Target, L-fucose mutarotase: MLKNIPSILSPELLKILMEMGHGDEIVIADGNFPAASLAQRLVRLDGHGAVGVLEAVLKLMPLDIYVEKPAALMQVVAGDTVETPIWDEYASIIKTSGEKFDGFEHIDRFDFYDRAKEAYAVVATGEKALYANIILKKGVVA

Starting minibinder, 69 residues: QSDRRPTRAERRKARRLTERVLDKQARHGIDPDDALRYLRKQFRRMGLSEASIERAMRAVVREMARRRQ

A model of the two together, with the target as the first chain:
Amino acid sequence: MLKNIPSILSPELLKILMEMGHGDEIVIADGNFPAASLAQRLVRLDGHGAVGVLEAVLKLMPLDIYVEKPAALMQVVAGDTVETPIWDEYASIIKTSGEKFDGFEHIDRFDFYDRAKEAYAVVATGEKALYANIILKKGVVA
Amino acid sequence: QSDRRPTRAERRKARRLTERVLDKQARHGIDPDDALRYLRKQFRRMGLSEASIERAMRAVVREMARRRQ
């Protein structure tokens, strides 16, 4: 345990967050995401929901200011009527973190998987909400 | 690897990204070398050939020098 470090952030995840460079991406994946088959570096936090993981990550990791939308979500497929209330929770967390936030980039499923393959790491969670995957682009500490 | 020329769409995307990055780097007082490393990383992720990346990076360095004055 360390002062000012959320306990949900394992030593493995902390190492990843520190080693990521400006513009590298990390995926916080829901329980249905094919994390193991896509990840360059896999962290398993299956006992945790994505909201808690996101909040903990954003206490330490700044978001990229070189792009307008450093946080990205998977677009709901056309014709699907799934509600995504977890997206509102994510927006609230990012706004409260003090990071610049001007809405999400929305990525179709195919492109999202391609982005995840290029991400520095994927954090697999036990999140049960649908369409709960989020990609964050790391910024610089000011 | 072969010296594939970037498409018109790739050139436009690279130009827009370069302008945004150099503007943000200057306004926020970020290390100029950070902008160069960031842009090289993004050009590679766009799928540009290494030869095209090197040409693009030389243009970025020239533009950065021009903006200094």

The site centres on two stretches of the target, H22 to D24 and D64 to E68. The binder's first helix lies against target Y66, while its second reaches target H22, D24 and D64. All structures and binding outcomes here are computed, not measured. Each trial alters the working design, the best so far, and only improvements carry forward.

Trial 1 makes H28K and R45I. Binder H28 touches target I65; R45 bonds to target G23 and D24 but sits near the like-charged K137. Is the variant a stronger binder than the start?

Prediction: Yes, stronger, and both changes stay. K28 has no steady contact, I45 rests against target E25 and R115, and binder Q42 gains a hydrogen bond to the G23 backbone. Relief of charge repulsion may outweigh the lost contacts.

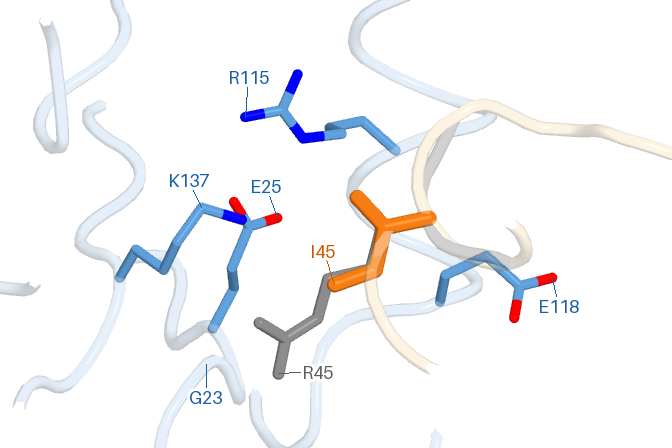
R45I, old binder overlaid on the new pose, with the old side chain gray, the new orange, and target residues including E25, R115 and K137 blue. Dashes in these pictures mark polar contacts in a single prediction; the description keeps to bonds found in a majority of the models.

Trial 2 makes D34S and I45K. Binder D34 hydrogen-bonds to target H22, and I45 touches target E25 and R115. True or false: binding changes very little?

Prediction: False; binding deteriorates sharply, with no reliable pose. Lysine may restore the repulsion near target K137, though losing D34 could also matter.

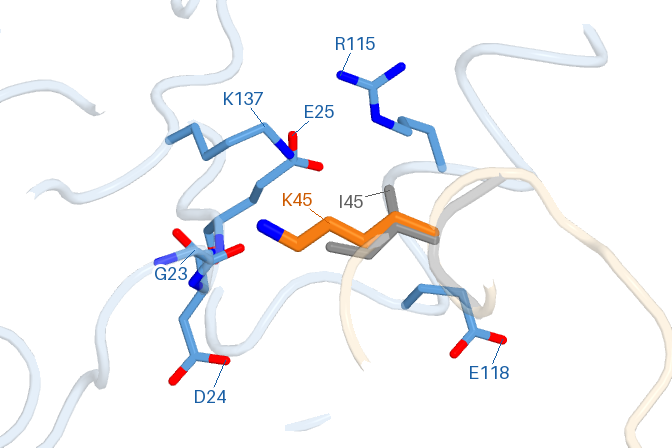
I45K overlaid on the earlier pose, beside target E25, R115 and K137.

Trial 3 combines A9K, K24G, K28F and I45R. Of these binder residues, only K24, on target Y66, and I45 make steady contacts. What happens to affinity?

Prediction: It falls steeply, leaving no dependable pose. Glycine may loosen the first helix, and arginine returns positive charge near target R115 and K137.

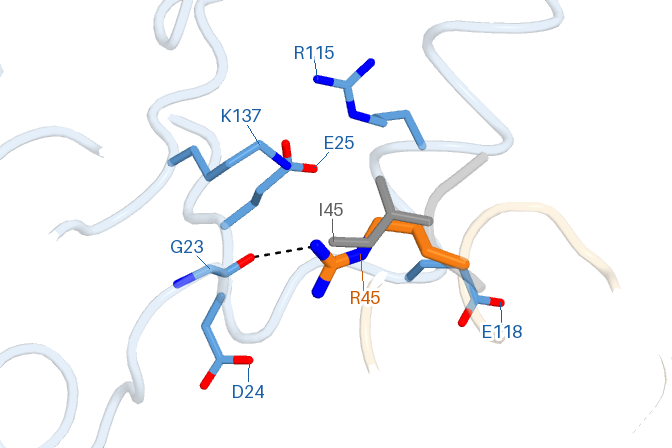
I45R with target E25, R115 and K137.

Trial 4 makes K13E and R44E, at binder residues that graze target E105 and E118, respectively. Gain, loss or no change?

Prediction: Loss. E13 has no steady contact, E44 still grazes E118, and binder D34 loses its bond to target H22. Placing acids near acids probably hurts.

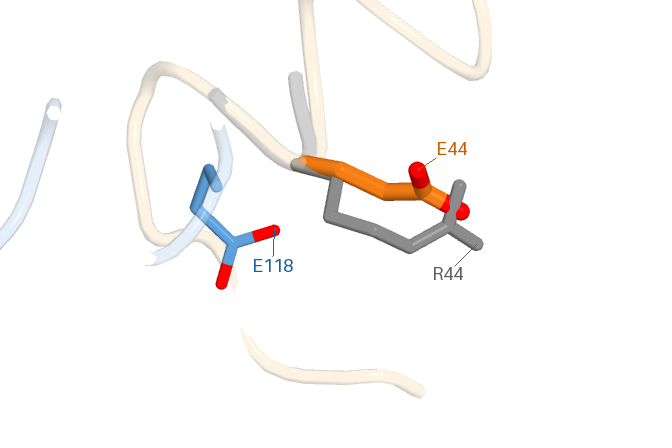
R44E with target E118.

Trial 5 combines D3E, R16K, K24P and I45R. Binder D3 and R16 lack steady contacts; K24 meets target Y66, and I45 meets E25 and R115. Is this a stronger binder?

Prediction: No, far weaker, with no trustworthy placement. Proline may disrupt the first helix, and position 45 is again positive.

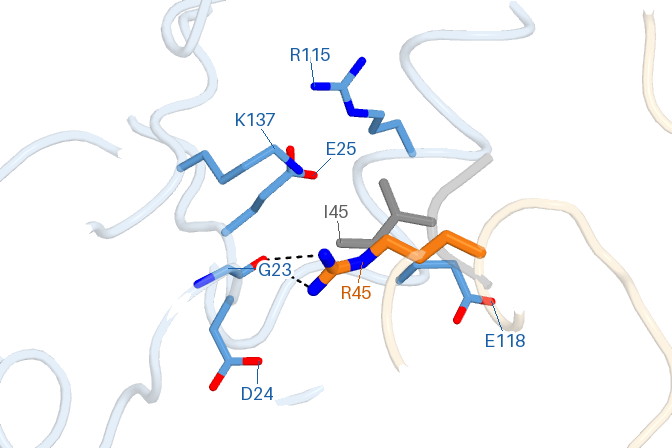
I45R with target D24, E25, R115 and K137.

Trial 6 makes R20E, Y38F, K41R and I45M. Binder R20, Y38 and K41 bond to target Y66, D64 and D24, respectively, and I45 touches E25 and R115. True or false: binding barely shifts?

Prediction: False; it deteriorates greatly, and the pose is uncertain. Phenylalanine lacks the hydroxyl that bonds to D64, and E20 may repel target E68, but neither change is isolated.

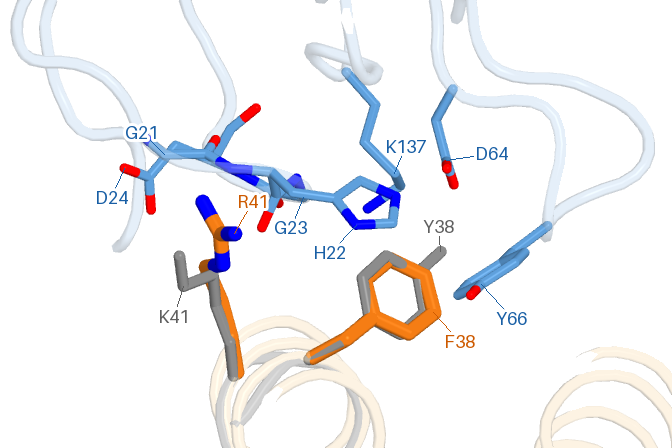
Y38F and K41R overlaid on the earlier pose, beside target H22, D24, D64 and Y66.

Trial 7 makes Y38H and K41H. Binder Y38 nestles among target H22, G23, D64 and Y66, while K41 forms a salt bridge with target D24. What does this do to affinity?

Prediction: Reduces it severely, and no clear pose emerges. Histidine, shorter and mostly neutral, probably replaces neither tyrosine's reach nor lysine's charge.

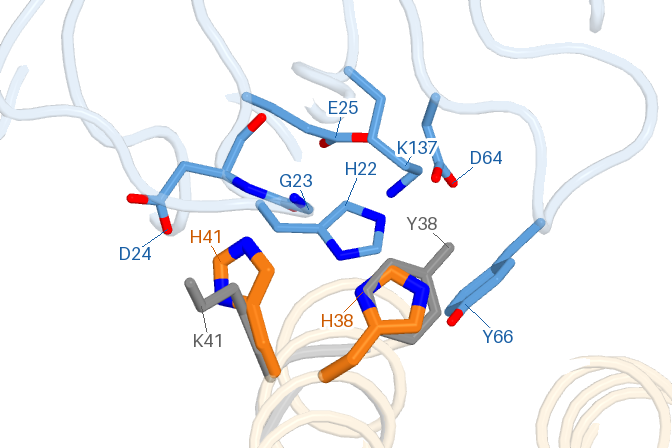
Y38H and K41H overlaid on the earlier pose, beside target H22, D24, D64 and Y66.

Trial 8 pairs L17A with Y38F. Binder L17 brushes target Y66 and V67, and Y38 hydrogen-bonds to target D64. Gain, loss or no change?

Prediction: A large loss, without a reliable pose. The missing hydroxyl is again a suspect, although L17 may also support the binder's fold.

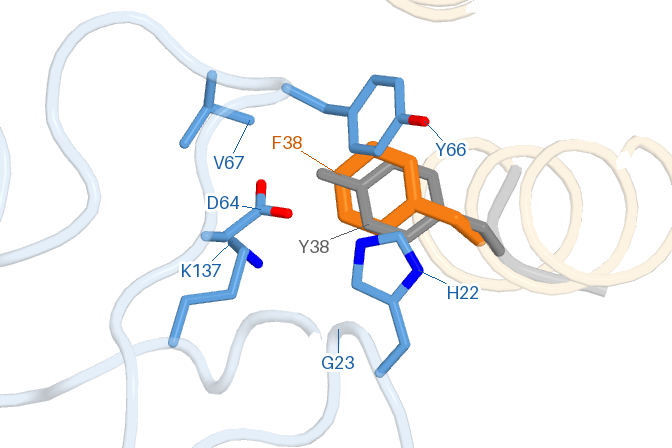
Y38F with target H22, G23, D64 and Y66.

Trial 9 combines R16K, K24I, R62A and R68A. Of these binder residues, only K24 steadily touches the target, at Y66. Does the variant bind more strongly than the working design?

Prediction: Yes, and all four changes stay. I24 also lies against Y66, and the others still make no steady contact. A hydrophobic side chain may suit that ring better, though the reduced positive charge could also contribute.

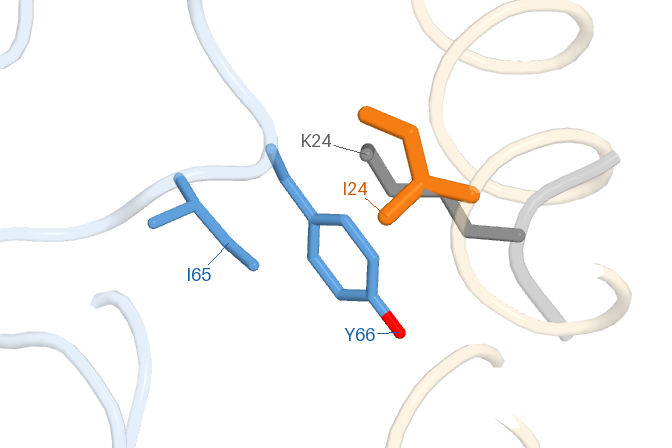
K24I with target I65 and Y66.

Trial 10 makes R20T and I45V. Binder R20 lies on target Y66 and bonds to its backbone; I45 touches target E25 and R115. True or false: binding stays much the same?

Prediction: False; binding deteriorates. T20 only skims Y66, V45 grazes target R115 and E118, and binder Q42 stops packing against target K137. The shorter side chains seem to fill the interface less well.

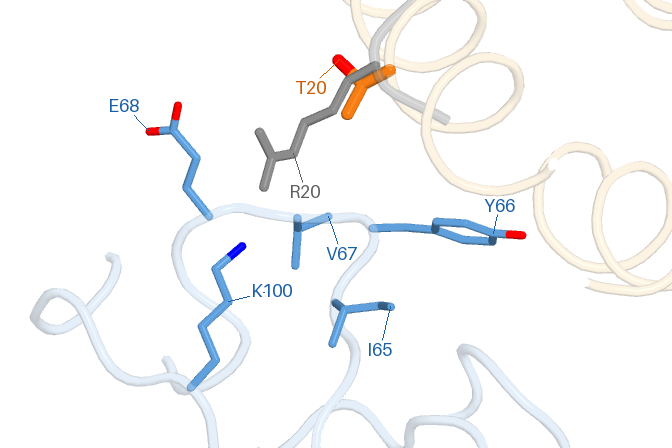
R20T with target Y66, V67, E68 and K100.

Trial 11 makes K28V and K41L. Binder K28 now touches target I65, while K41 bonds to target D24 and the H22 backbone. How does affinity respond?

Prediction: It drops sharply, with no settled placement. Leucine can make neither of K41's polar bonds, the likeliest cause.

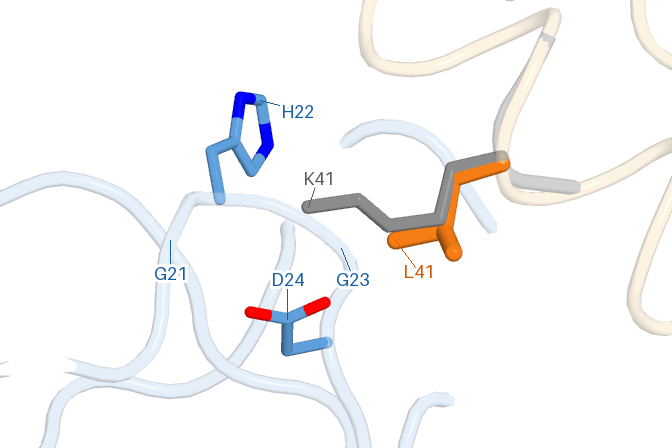
K41L overlaid on the earlier pose, beside target H22, G23 and D24.

Trial 12 pairs D34H with E50R. Binder D34 hydrogen-bonds to target H22; E50, in the third helix, has no steady contact. Gain, loss or no change?

Prediction: Gain, and both changes stay. H34 keeps the bond and also presses against H22, while binder R44 gains a salt bridge to target E118. These additions may explain the gain, though R50, still without steady contact, could help indirectly.

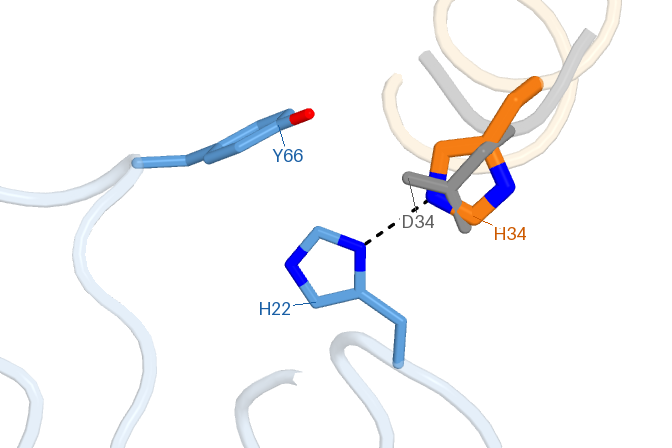
D34H with target H22 and Y66.

Trial 13 makes K13G and Q42M. Binder K13 grazes target E105, and Q42 hydrogen-bonds to target K137 and the G23 backbone. Is this variant stronger?

Prediction: No, much weaker. M42 touches G23 and K137 without either bond, and G13 has no steady contact. The lost bonds probably matter, and glycine may destabilize the first helix.

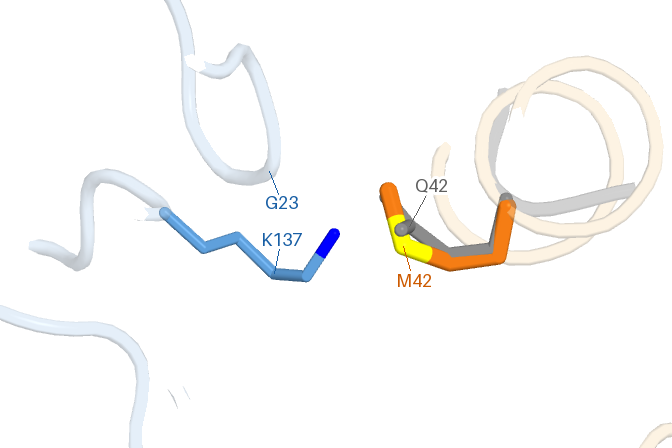
Q42M with target G23 and K137.

Trial 14 combines I30L, H34Y, Y38S and R44M. Binder loop residue I30 touches target Y66, while H34, Y38 and R44 bond to target H22, D64 and E118, respectively. True or false: binding hardly changes?

Prediction: False; it deteriorates greatly, leaving no credible pose. Serine probably leaves a gap where the tyrosine ring sits, and methionine cannot form a salt bridge.

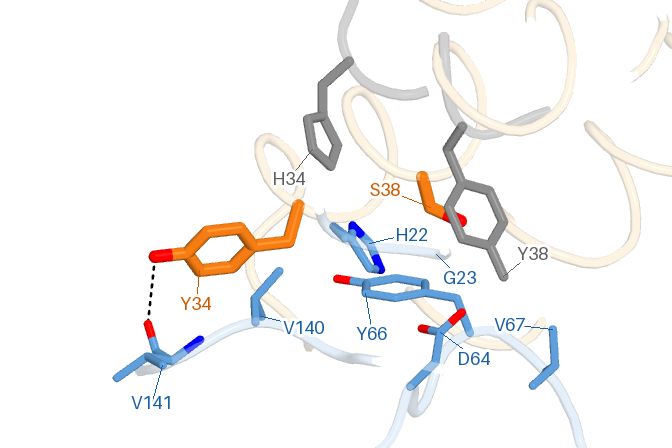
Y38S and H34Y with target H22, D64, Y66 and V140.

Trial 15 makes R20N and R44E. Binder R20 bonds to the backbone of target I65 and Y66 and lies along Y66 to E68; R44 pairs with target E118. What is the effect on affinity?

Prediction: It falls. N20 keeps only the Y66 backbone bond, and E44 merely brushes E118. Lost packing and the charge reversal may both contribute.

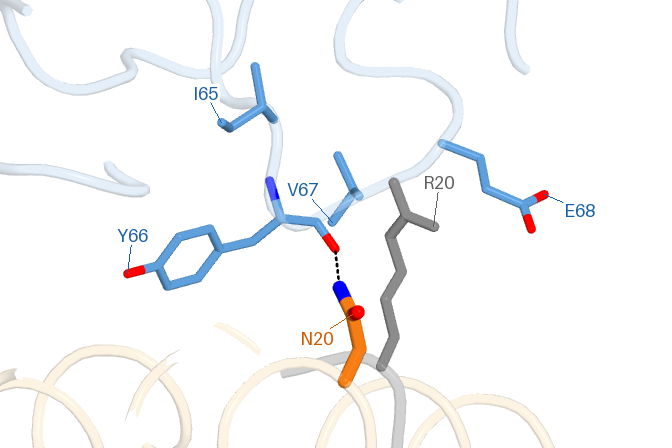
R20N with target I65, Y66, V67 and E68.

Trial 16 makes R20Y and Y38L, at binder residues that both touch target Y66 and hydrogen-bond to its loop. Gain, loss or no change?

Prediction: A large loss, with the pose unresolved. Leucine cannot bond to target D64, and tyrosine probably cannot reproduce arginine's bonds to the backbone.

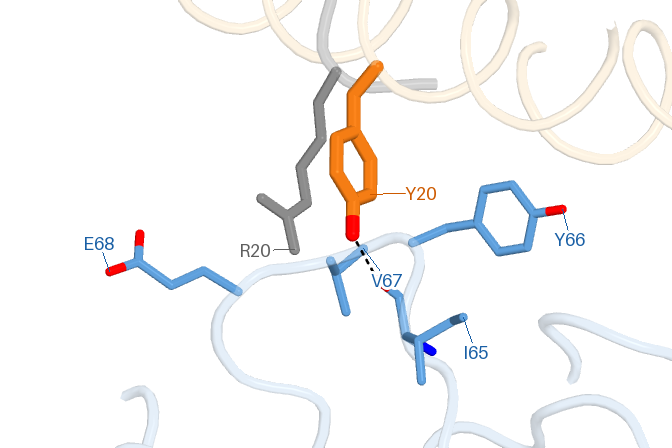
R20Y with target I65, Y66, V67 and E68.

The best design comes from trial 12 and is predicted to bind far better than the start. It carries R16K, K24I, H28K, D34H, R45I, E50R, R62A and R68A.

Final sequence: QSDRRPTRAERRKARKLTERVLDIQARKGIDPDHALRYLRKQFRIMGLSRASIERAMRAVVAEMARRAQ

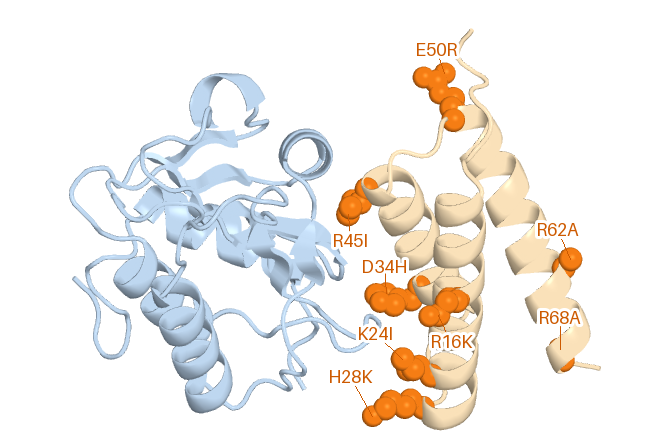
The final complex, target pale blue and binder pale orange, with side chains that differ from the start as orange spheres.

What does this target want from a binder? Every trial groups changes, so individual preferences are inferences. Around target Y66, the predictions favor hydrophobic binder residues V21, I24 and I30, with a long R20 reaching the loop's backbone. On the binder's second helix, they favor H34 against target H22, Y38 bonding to D64, Q42 bonding to G23 and K137, and positive K41 and R44 facing D24 and E118. Binder position 45 fares best as isoleucine, against target E25 and R115.

The predictions disfavor positive charge at binder position 45, an acid at 44, shorter side chains at 20, replacing Y38, removing the polar bonds of K41 or Q42, and glycine or proline in the first helix.